# Shaping a helical minibinder against a DOMON-like domain

We begin with a helical minibinder of 75 residues, modelled lying across the β-strands of a DOMON-like domain-containing protein from Hyphomonadaceae. Every structure and every change in binding we discuss is a computer prediction, and none has been measured.

Here is the target: MPVTPIHLLHHPAHSSQDVDRVCFAIARAGSGAQLRIDLSGDISSLALPDGSGGARRDELWQHTCFELFLRPDGADAYYEFNFAPNGDWAAYAFSAYRKDGRDLDSPAPIIRTEKTLETLSVFVHLPELPMREAARLGPSAVIESKTGGLSYWALHQPTDKPDFHAAENFKIKLD

And here is the starting design: NKMKDVLEKAEELMKILEKVDPEAFNLLVFAFLALGYEGLVDYLEQIAEYYKKEGDEEEAEKWSKAAEKLKKLIQ

Predicted structure:
Amino acid sequence: MPVTPIHLLHHPAHSSQDVDRVCFAIARAGSGAQLRIDLSGDISSLALPDGSGGARRDELWQHTCFELFLRPDGADAYYEFNFAPNGDWAAYAFSAYRKDGRDLDSPAPIIRTEKTLETLSVFVHLPELPMREAARLGPSAVIESKTGGLSYWALHQPTDKPDFHAAENFKIKLD
Amino acid sequence: NKMKDVLEKAEELMKILEKVDPEAFNLLVFAFLALGYEGLVDYLEQIAEYYKKEGDEEEAEKWSKAAEKLKKLIQ
């Protein structure tokens, strides 16, 4: 079966005129996963992280950042991966909704980014997922424009403020 | 002839990507379309190097063989 792209929805209070679509596609690869992330719009209008990348960094969500949440079926505990287009990354574990957040011991993902005027494509190889059982995935993104505004993209958008940790985002079955 | 060579290279590329990981095949094809031959080779080599450093020789060989075959294909 071909891998179907997962289209994200922008938060209505935090939209961007410069971004048309944000999509994820995800497949298991051995004990890990392969991801494709696509952003279409006016790429030159976006603020993208600078520097050589590849470092583990906190608070990547303050700038353009792609995120993947994983919750094993039946668990309250879950994991969060953050990927910046320059290759910086983070990984966290939580015991329940926003509780006991800590660094997850994870191998660094391999991240490659390609851009054109109209697209930003990010390819991620996660060498190892933090669990083996079936899980629900919550893909999300924060996109920063050069004019300083942030837009928030997820599968579920609350009426108040963005909340990527919300269980309603964990809609995509992995295995 | 040039037409036959192009078709043979495309067919071989698809075989290489499917063999490295059938579940990730479609995503690896998209990686090729975005990164081109040289970019894909670099990507696969980075993946192989991770597994080599971790001592997962079976997985490392999978990814490194794919990269080697692609390098020969674009020679």

On the binder's second helix, Leu27 lies over target residues 25 to 27 and reaches Val3, Gln34 and Leu35. The binder's Phe30 rests against the target's Arg36, its Ala31 and Ala34 against Phe123, and its Leu35 against Arg112. On the third helix, Tyr43 sits among the target's Gln34, Ile110, Arg112 and Phe123, while Tyr50 and Tyr51 meet Pro127. Substitutions always refer to the binder, and each variant is built on the best design so far, which we call the incumbent.

## Y50W

Let's talk about Y50W. It is predicted to hurt binding. The binder's Tyr50, on the third helix, leans against the target's loop residues Pro107 and Pro127, a common pairing of an aromatic ring with prolines. Tryptophan keeps both and also reaches the target's Ile110, so the contacts don't explain the loss. The larger ring may simply fit less comfortably. Tyr50 stays.

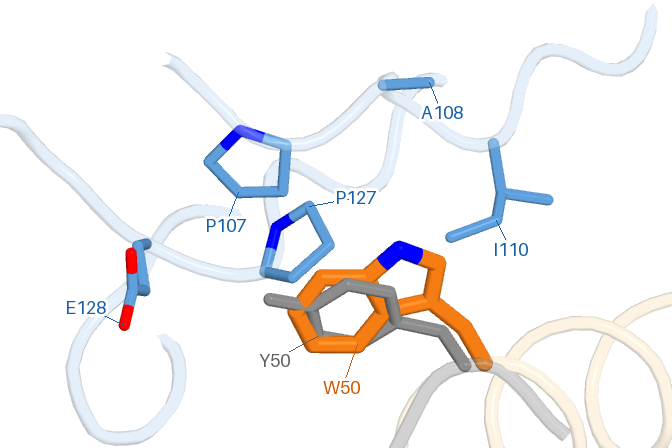
Y50W near the target's Pro107, Ile110 and Pro127, with the old side chain in gray, the new one in orange and target residues in blue. Dashes in these pictures mark polar contacts in a single prediction; only those that persist from model to model count as bonds in the text.

## N26E

Should N26E be adopted, the target is expected to be held more tightly. Asn26, on the binder's second helix, only grazes the start of the target chain. Glutamate, one carbon longer, settles against the target's Pro2 and hydrogen-bonds to the backbone of Val3. The binder's Glu23 also picks up a contact with the target's Arg28. The extra reach plausibly turns a loose encounter into an anchor, and this variant becomes the incumbent.

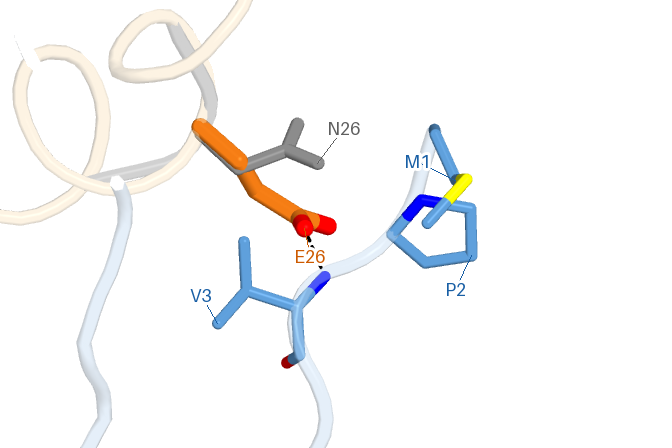
N26E beside the target's Met1, Pro2 and Val3.

## Y43L and Y50D

Judged against the incumbent, Y43L with Y50D confers greatly diminished predicted binding. The variant cannot be placed reliably on the target, so we can only ask what is removed. The binder's Tyr43 hydrogen-bonds to the target's Gln34 and the backbone of His125, while lying against Ile110, Arg112 and Phe123. Leucine is shorter and has no hydroxyl for such bonds. Aspartate at binder position 50, meanwhile, offers a charge where a ring meets the target's prolines. Either could be costly, and we cannot divide the blame. Both tyrosines remain.

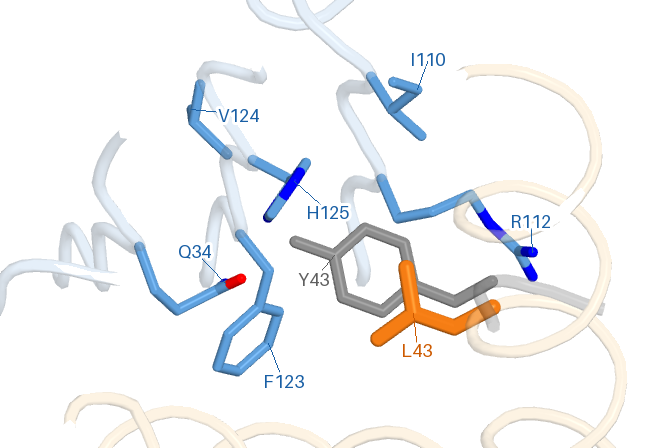
Y43L, overlaid on the earlier design's pose, among the target's Gln34, Ile110, Arg112, Phe123 and His125.

## G39S

Now let's talk about G39S. It helps modelled binding. Gly39, on the binder's third helix, hydrogen-bonds through its backbone to the target's Arg112. Serine merely brushes that arginine, but the binder's Gln46 now hydrogen-bonds to it, and the contact between binder Glu23 and target Arg28 disappears. This exchange alone doesn't clearly account for the gain. Serine may steady the helix, being less flexible than glycine, or favor a better position for the arginine. We carry it forward alongside Glu26.

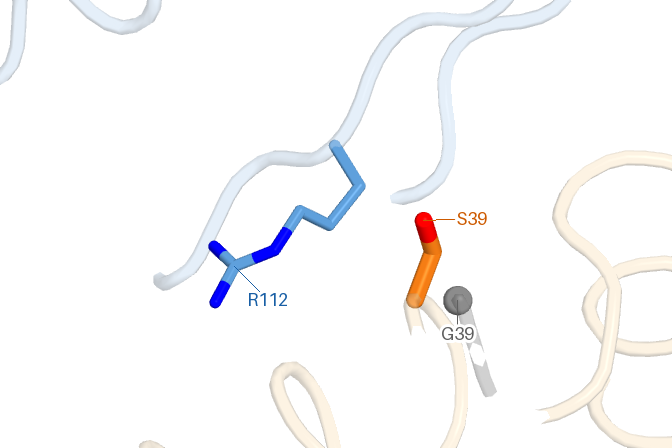
G39S next to the target's Arg112.

## F30Q

Should F30Q be adopted, we predict the target will be held more weakly. The binder's Phe30 lies against the target's Arg36, and glutamine keeps that contact while adding a hydrogen bond. Why might that be a poor trade? An aromatic face can shelter an arginine's long side chain and attract its positive charge, whereas an exposed hydrogen bond competes with water. The ring seems to be worth more here, and Phe30 stays.

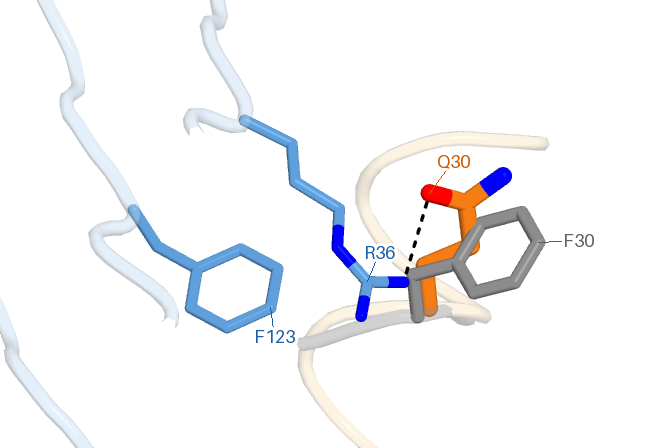
F30Q with the target's Arg36 and Phe123.

## D21L and Y51L

Compared with the incumbent, D21L with Y51L confers diminished binding in the prediction. Asp21, in a binder loop, touches the target's Ala29 and hydrogen-bonds to the backbone of Gly30; leucine there finds no lasting partner. On the third helix, Leu51 still touches the target's Pro127, but loses the tyrosine's hydrogen bonds to His125 and the Pro127 backbone.

Elsewhere, the binder's Glu23 gains contacts with the target's Arg28 and Gly30, and its Tyr50 bonds to the backbone of Ala108, while its Tyr43 eases away from Gln34. The gains apparently fail to repay the losses, though we cannot tell which substitution matters more. Neither is kept.

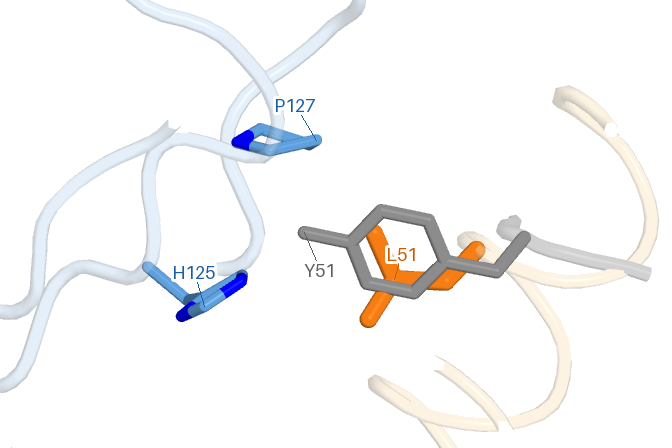
Y51L beside the target's His125 and Pro127.

## L27E and I47M

Let's take L27E together with I47M. The pair is predicted to hurt binding severely, and no trustworthy arrangement of the complex emerges. In the incumbent, the binder's Leu27 nestles against the target's Val3 and strand residues 25 to 27 and 34 to 36. Burying a carboxylate in that largely nonpolar patch should be expensive. Methionine is a milder replacement for the binder's Ile47, which touches the target's Ile110 and His125. Chemistry makes glutamate the likelier culprit, but this variant doesn't isolate it. We discard both.

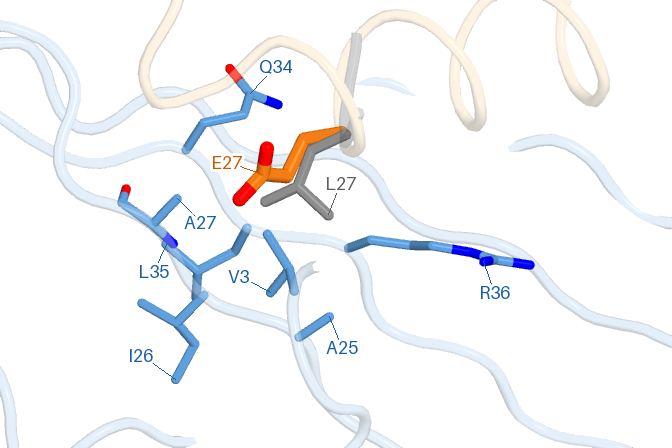
L27E, overlaid on the earlier design's pose, with the target's Val3, Ala25, Ile26, Ala27, Gln34, Leu35 and Arg36.

## L35Y

Should L35Y be adopted, the target is expected to be held far more weakly. The binder's Leu35, on the second helix, fits against the target's Arg112 and Phe123. With tyrosine, the binder's position on the target becomes uncertain. A long, rigid ring may not suit the space that leucine fills, so leucine remains.

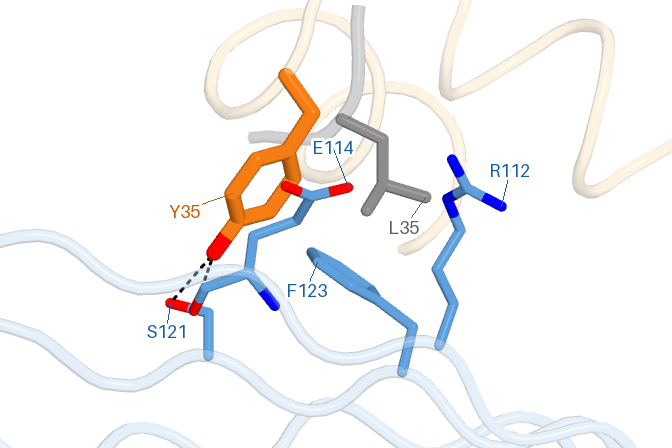
L35Y near the target's Arg112, Glu114, Ser121 and Phe123.

## L35K

Measured against the incumbent's prediction, L35K confers sharply diminished binding, again without a dependable bound structure. Lysine is flexible, but it would bring a positive charge beside the target's Arg112 and give Phe123 a less hydrophobic partner. Taken with the tyrosine result, this suggests that the site prefers a compact, nonpolar side chain. The binder keeps Leu35.

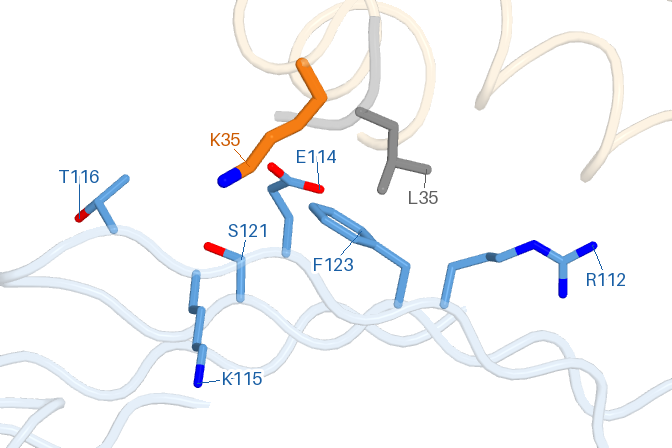
L35K, overlaid on the earlier design's pose, near the target's Arg112, Glu114, Ser121 and Phe123.

## L27I and W63Y

Let's turn to L27I with W63Y. Together they help predicted binding. The binder's Ile27 keeps leucine's contacts with the target's Ala25, Ile26, Gln34, Leu35 and Arg36, but lets go of Val3 and Ala27. On the fourth helix, Trp63 rests on the target's His125, whereas the smaller Tyr63 only skims it, along with Ala29 and Gln34. The binder's Tyr51 now lies against His125, and its Tyr43 loosens against Gln34 while keeping the hydrogen bond.

Perhaps the smaller ring lets Tyr51 close in, or isoleucine seats the helix better. We cannot credit either alone, and both enter the new incumbent.

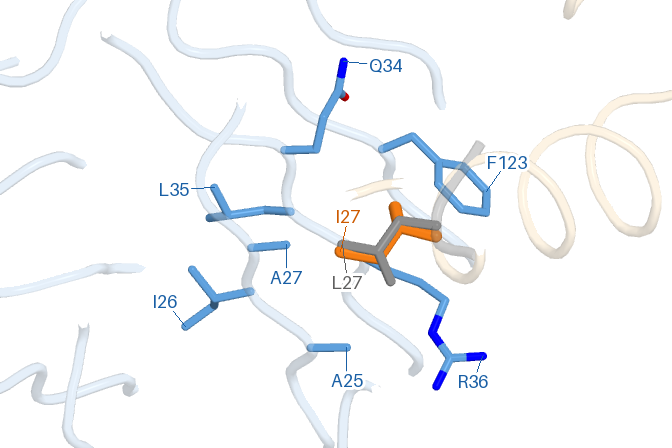
L27I over the target's Ala25, Ile26, Ala27, Gln34, Leu35 and Arg36.

## D42E

Should D42E be adopted, the target is predicted to be held about as tightly. Asp42, on the binder's third helix, hydrogen-bonds through its backbone to the target's Arg112. Glutamate preserves that bond and adds a salt bridge. Surface salt bridges often yield little, since both partners give up water and mobility, and that may be the case here. Asp42 stays.

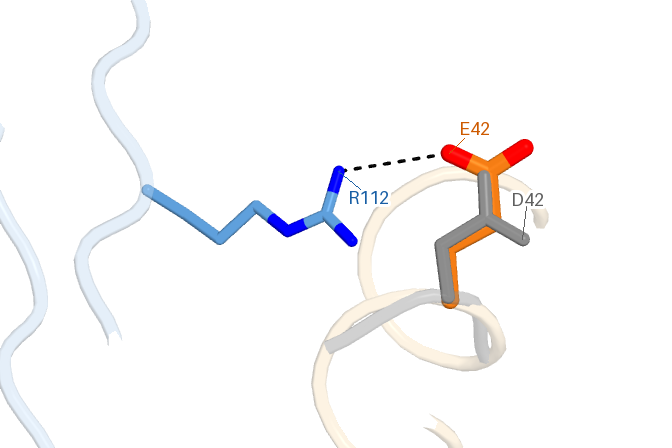
D42E beside the target's Arg112.

## I27A and A34V

Set against the incumbent, I27A with A34V confers much weaker modelled binding. Alanine at binder position 27 retains only the target's Gln34, abandoning Ala25, Ile26, Leu35 and Arg36. Further along the same helix, Val34 keeps alanine's contact with the target's Phe123 and adds Glu114, while the binder's Tyr43 settles back against the target's Gln34. The hollow left at position 27 looks like the main problem, although the pair alone cannot establish that. The incumbent stands.

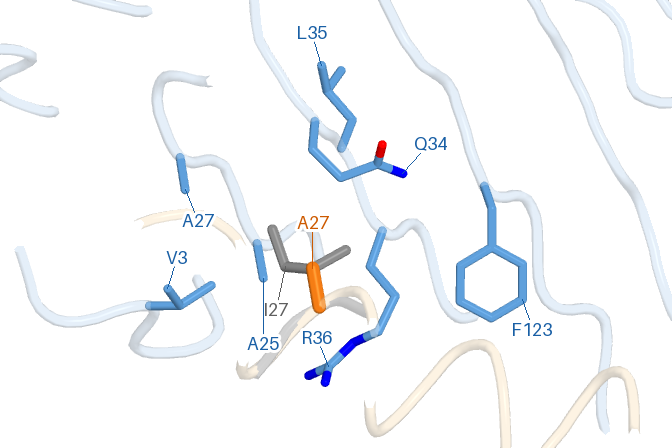
I27A with the target's Ala25, Ala27, Gln34, Leu35 and Arg36.

## A34V

Let's talk about A34V by itself. It leaves predicted binding essentially unchanged. The binder's Val34 again touches the target's Glu114 and Phe123, and its Tyr43 again closes on Gln34. Because valine is tolerated, the previous loss points to I27A and the missing hydrophobic bulk. Valine offers no clear advantage, so we keep alanine at position 34.

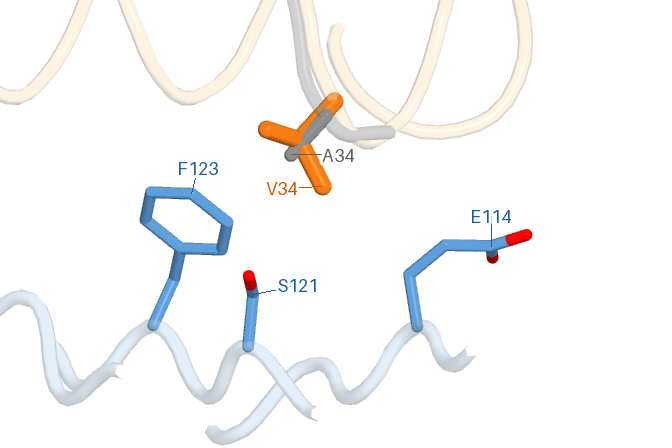
A34V near the target's Glu114, Ser121 and Phe123.

## A34E

Should A34E be adopted, we expect the target to be held about equally tightly. Glutamate stays in touch with the target's Phe123 and reaches Ser121, forming a hydrogen bond. With alanine, valine and glutamate all faring alike, binder position 34 probably sits at a forgiving rim of the interface. Alanine remains.

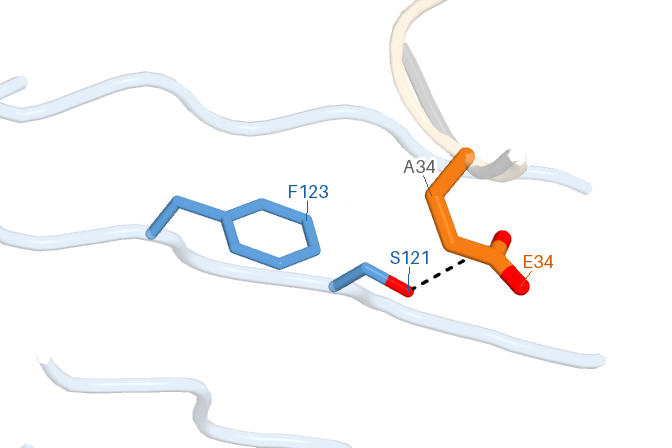
A34E beside the target's Ser121 and Phe123.

## D5S

Judged against the incumbent, D5S confers no appreciable change in predicted binding. The position lies on the binder's first helix, and neither aspartate nor serine makes a persistent contact with the target. That distance likely explains the indifference, and Asp5 stays.

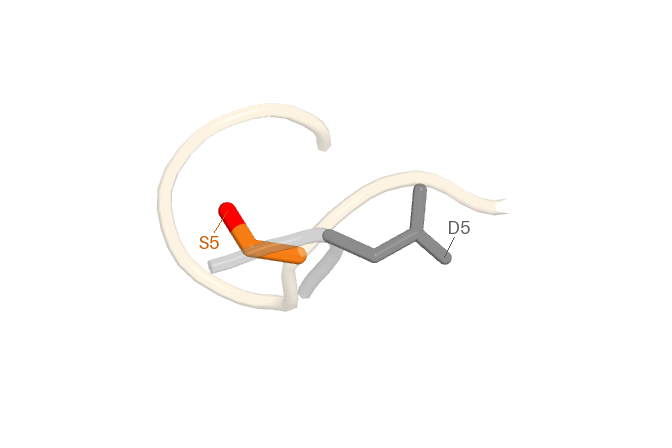
D5S, with no target residue close enough to be drawn.

## The final design

The best design overall carries N26E, L27I, G39S and W63Y. Its interface is modelled with confidence, and its predicted binding is far better than that of the start.

Here is its sequence: NKMKDVLEKAEELMKILEKVDPEAFEILVFAFLALGYESLVDYLEQIAEYYKKEGDEEEAEKYSKAAEKLKKLIQ

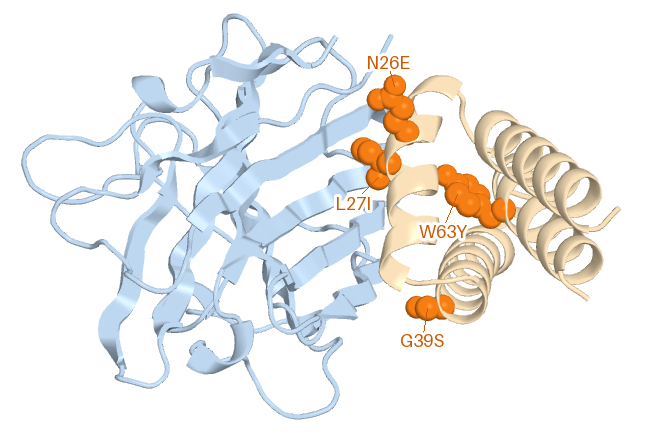
The whole final complex, with the target in pale blue, the binder in pale orange and the side chains that differ from the start as orange spheres.

## What this target wants

The predictions favor a hydrophobic second helix laid across the target's strands. Binder position 27 wants a branched, nonpolar side chain such as isoleucine or leucine. Position 30 prefers phenylalanine against the target's Arg36, and position 35 prefers leucine against Arg112 and Phe123. At the edge, the binder's Glu26 is favored for reaching the target's Val3 backbone.

On the third helix, the predictions favor serine over glycine at 39 and tyrosine over tryptophan at 50. They also support keeping the binder's Tyr43, Ile47 and Tyr51 around the target's Ile110, His125 and Pro127, and its Asp21 by Gly30, though these were changed only in pairs. Likewise, the binder's Tyr63 is favored only in company with Ile27.

Avoid shrinking binder position 27, placing a large ring or a positive charge at 35, and probably burying a charge at 27. Positions 5, 34 and 42 tolerate the substitutions tried. An added hydrogen bond or salt bridge does not reliably improve predicted binding here, especially when it costs a well-fitted nonpolar contact.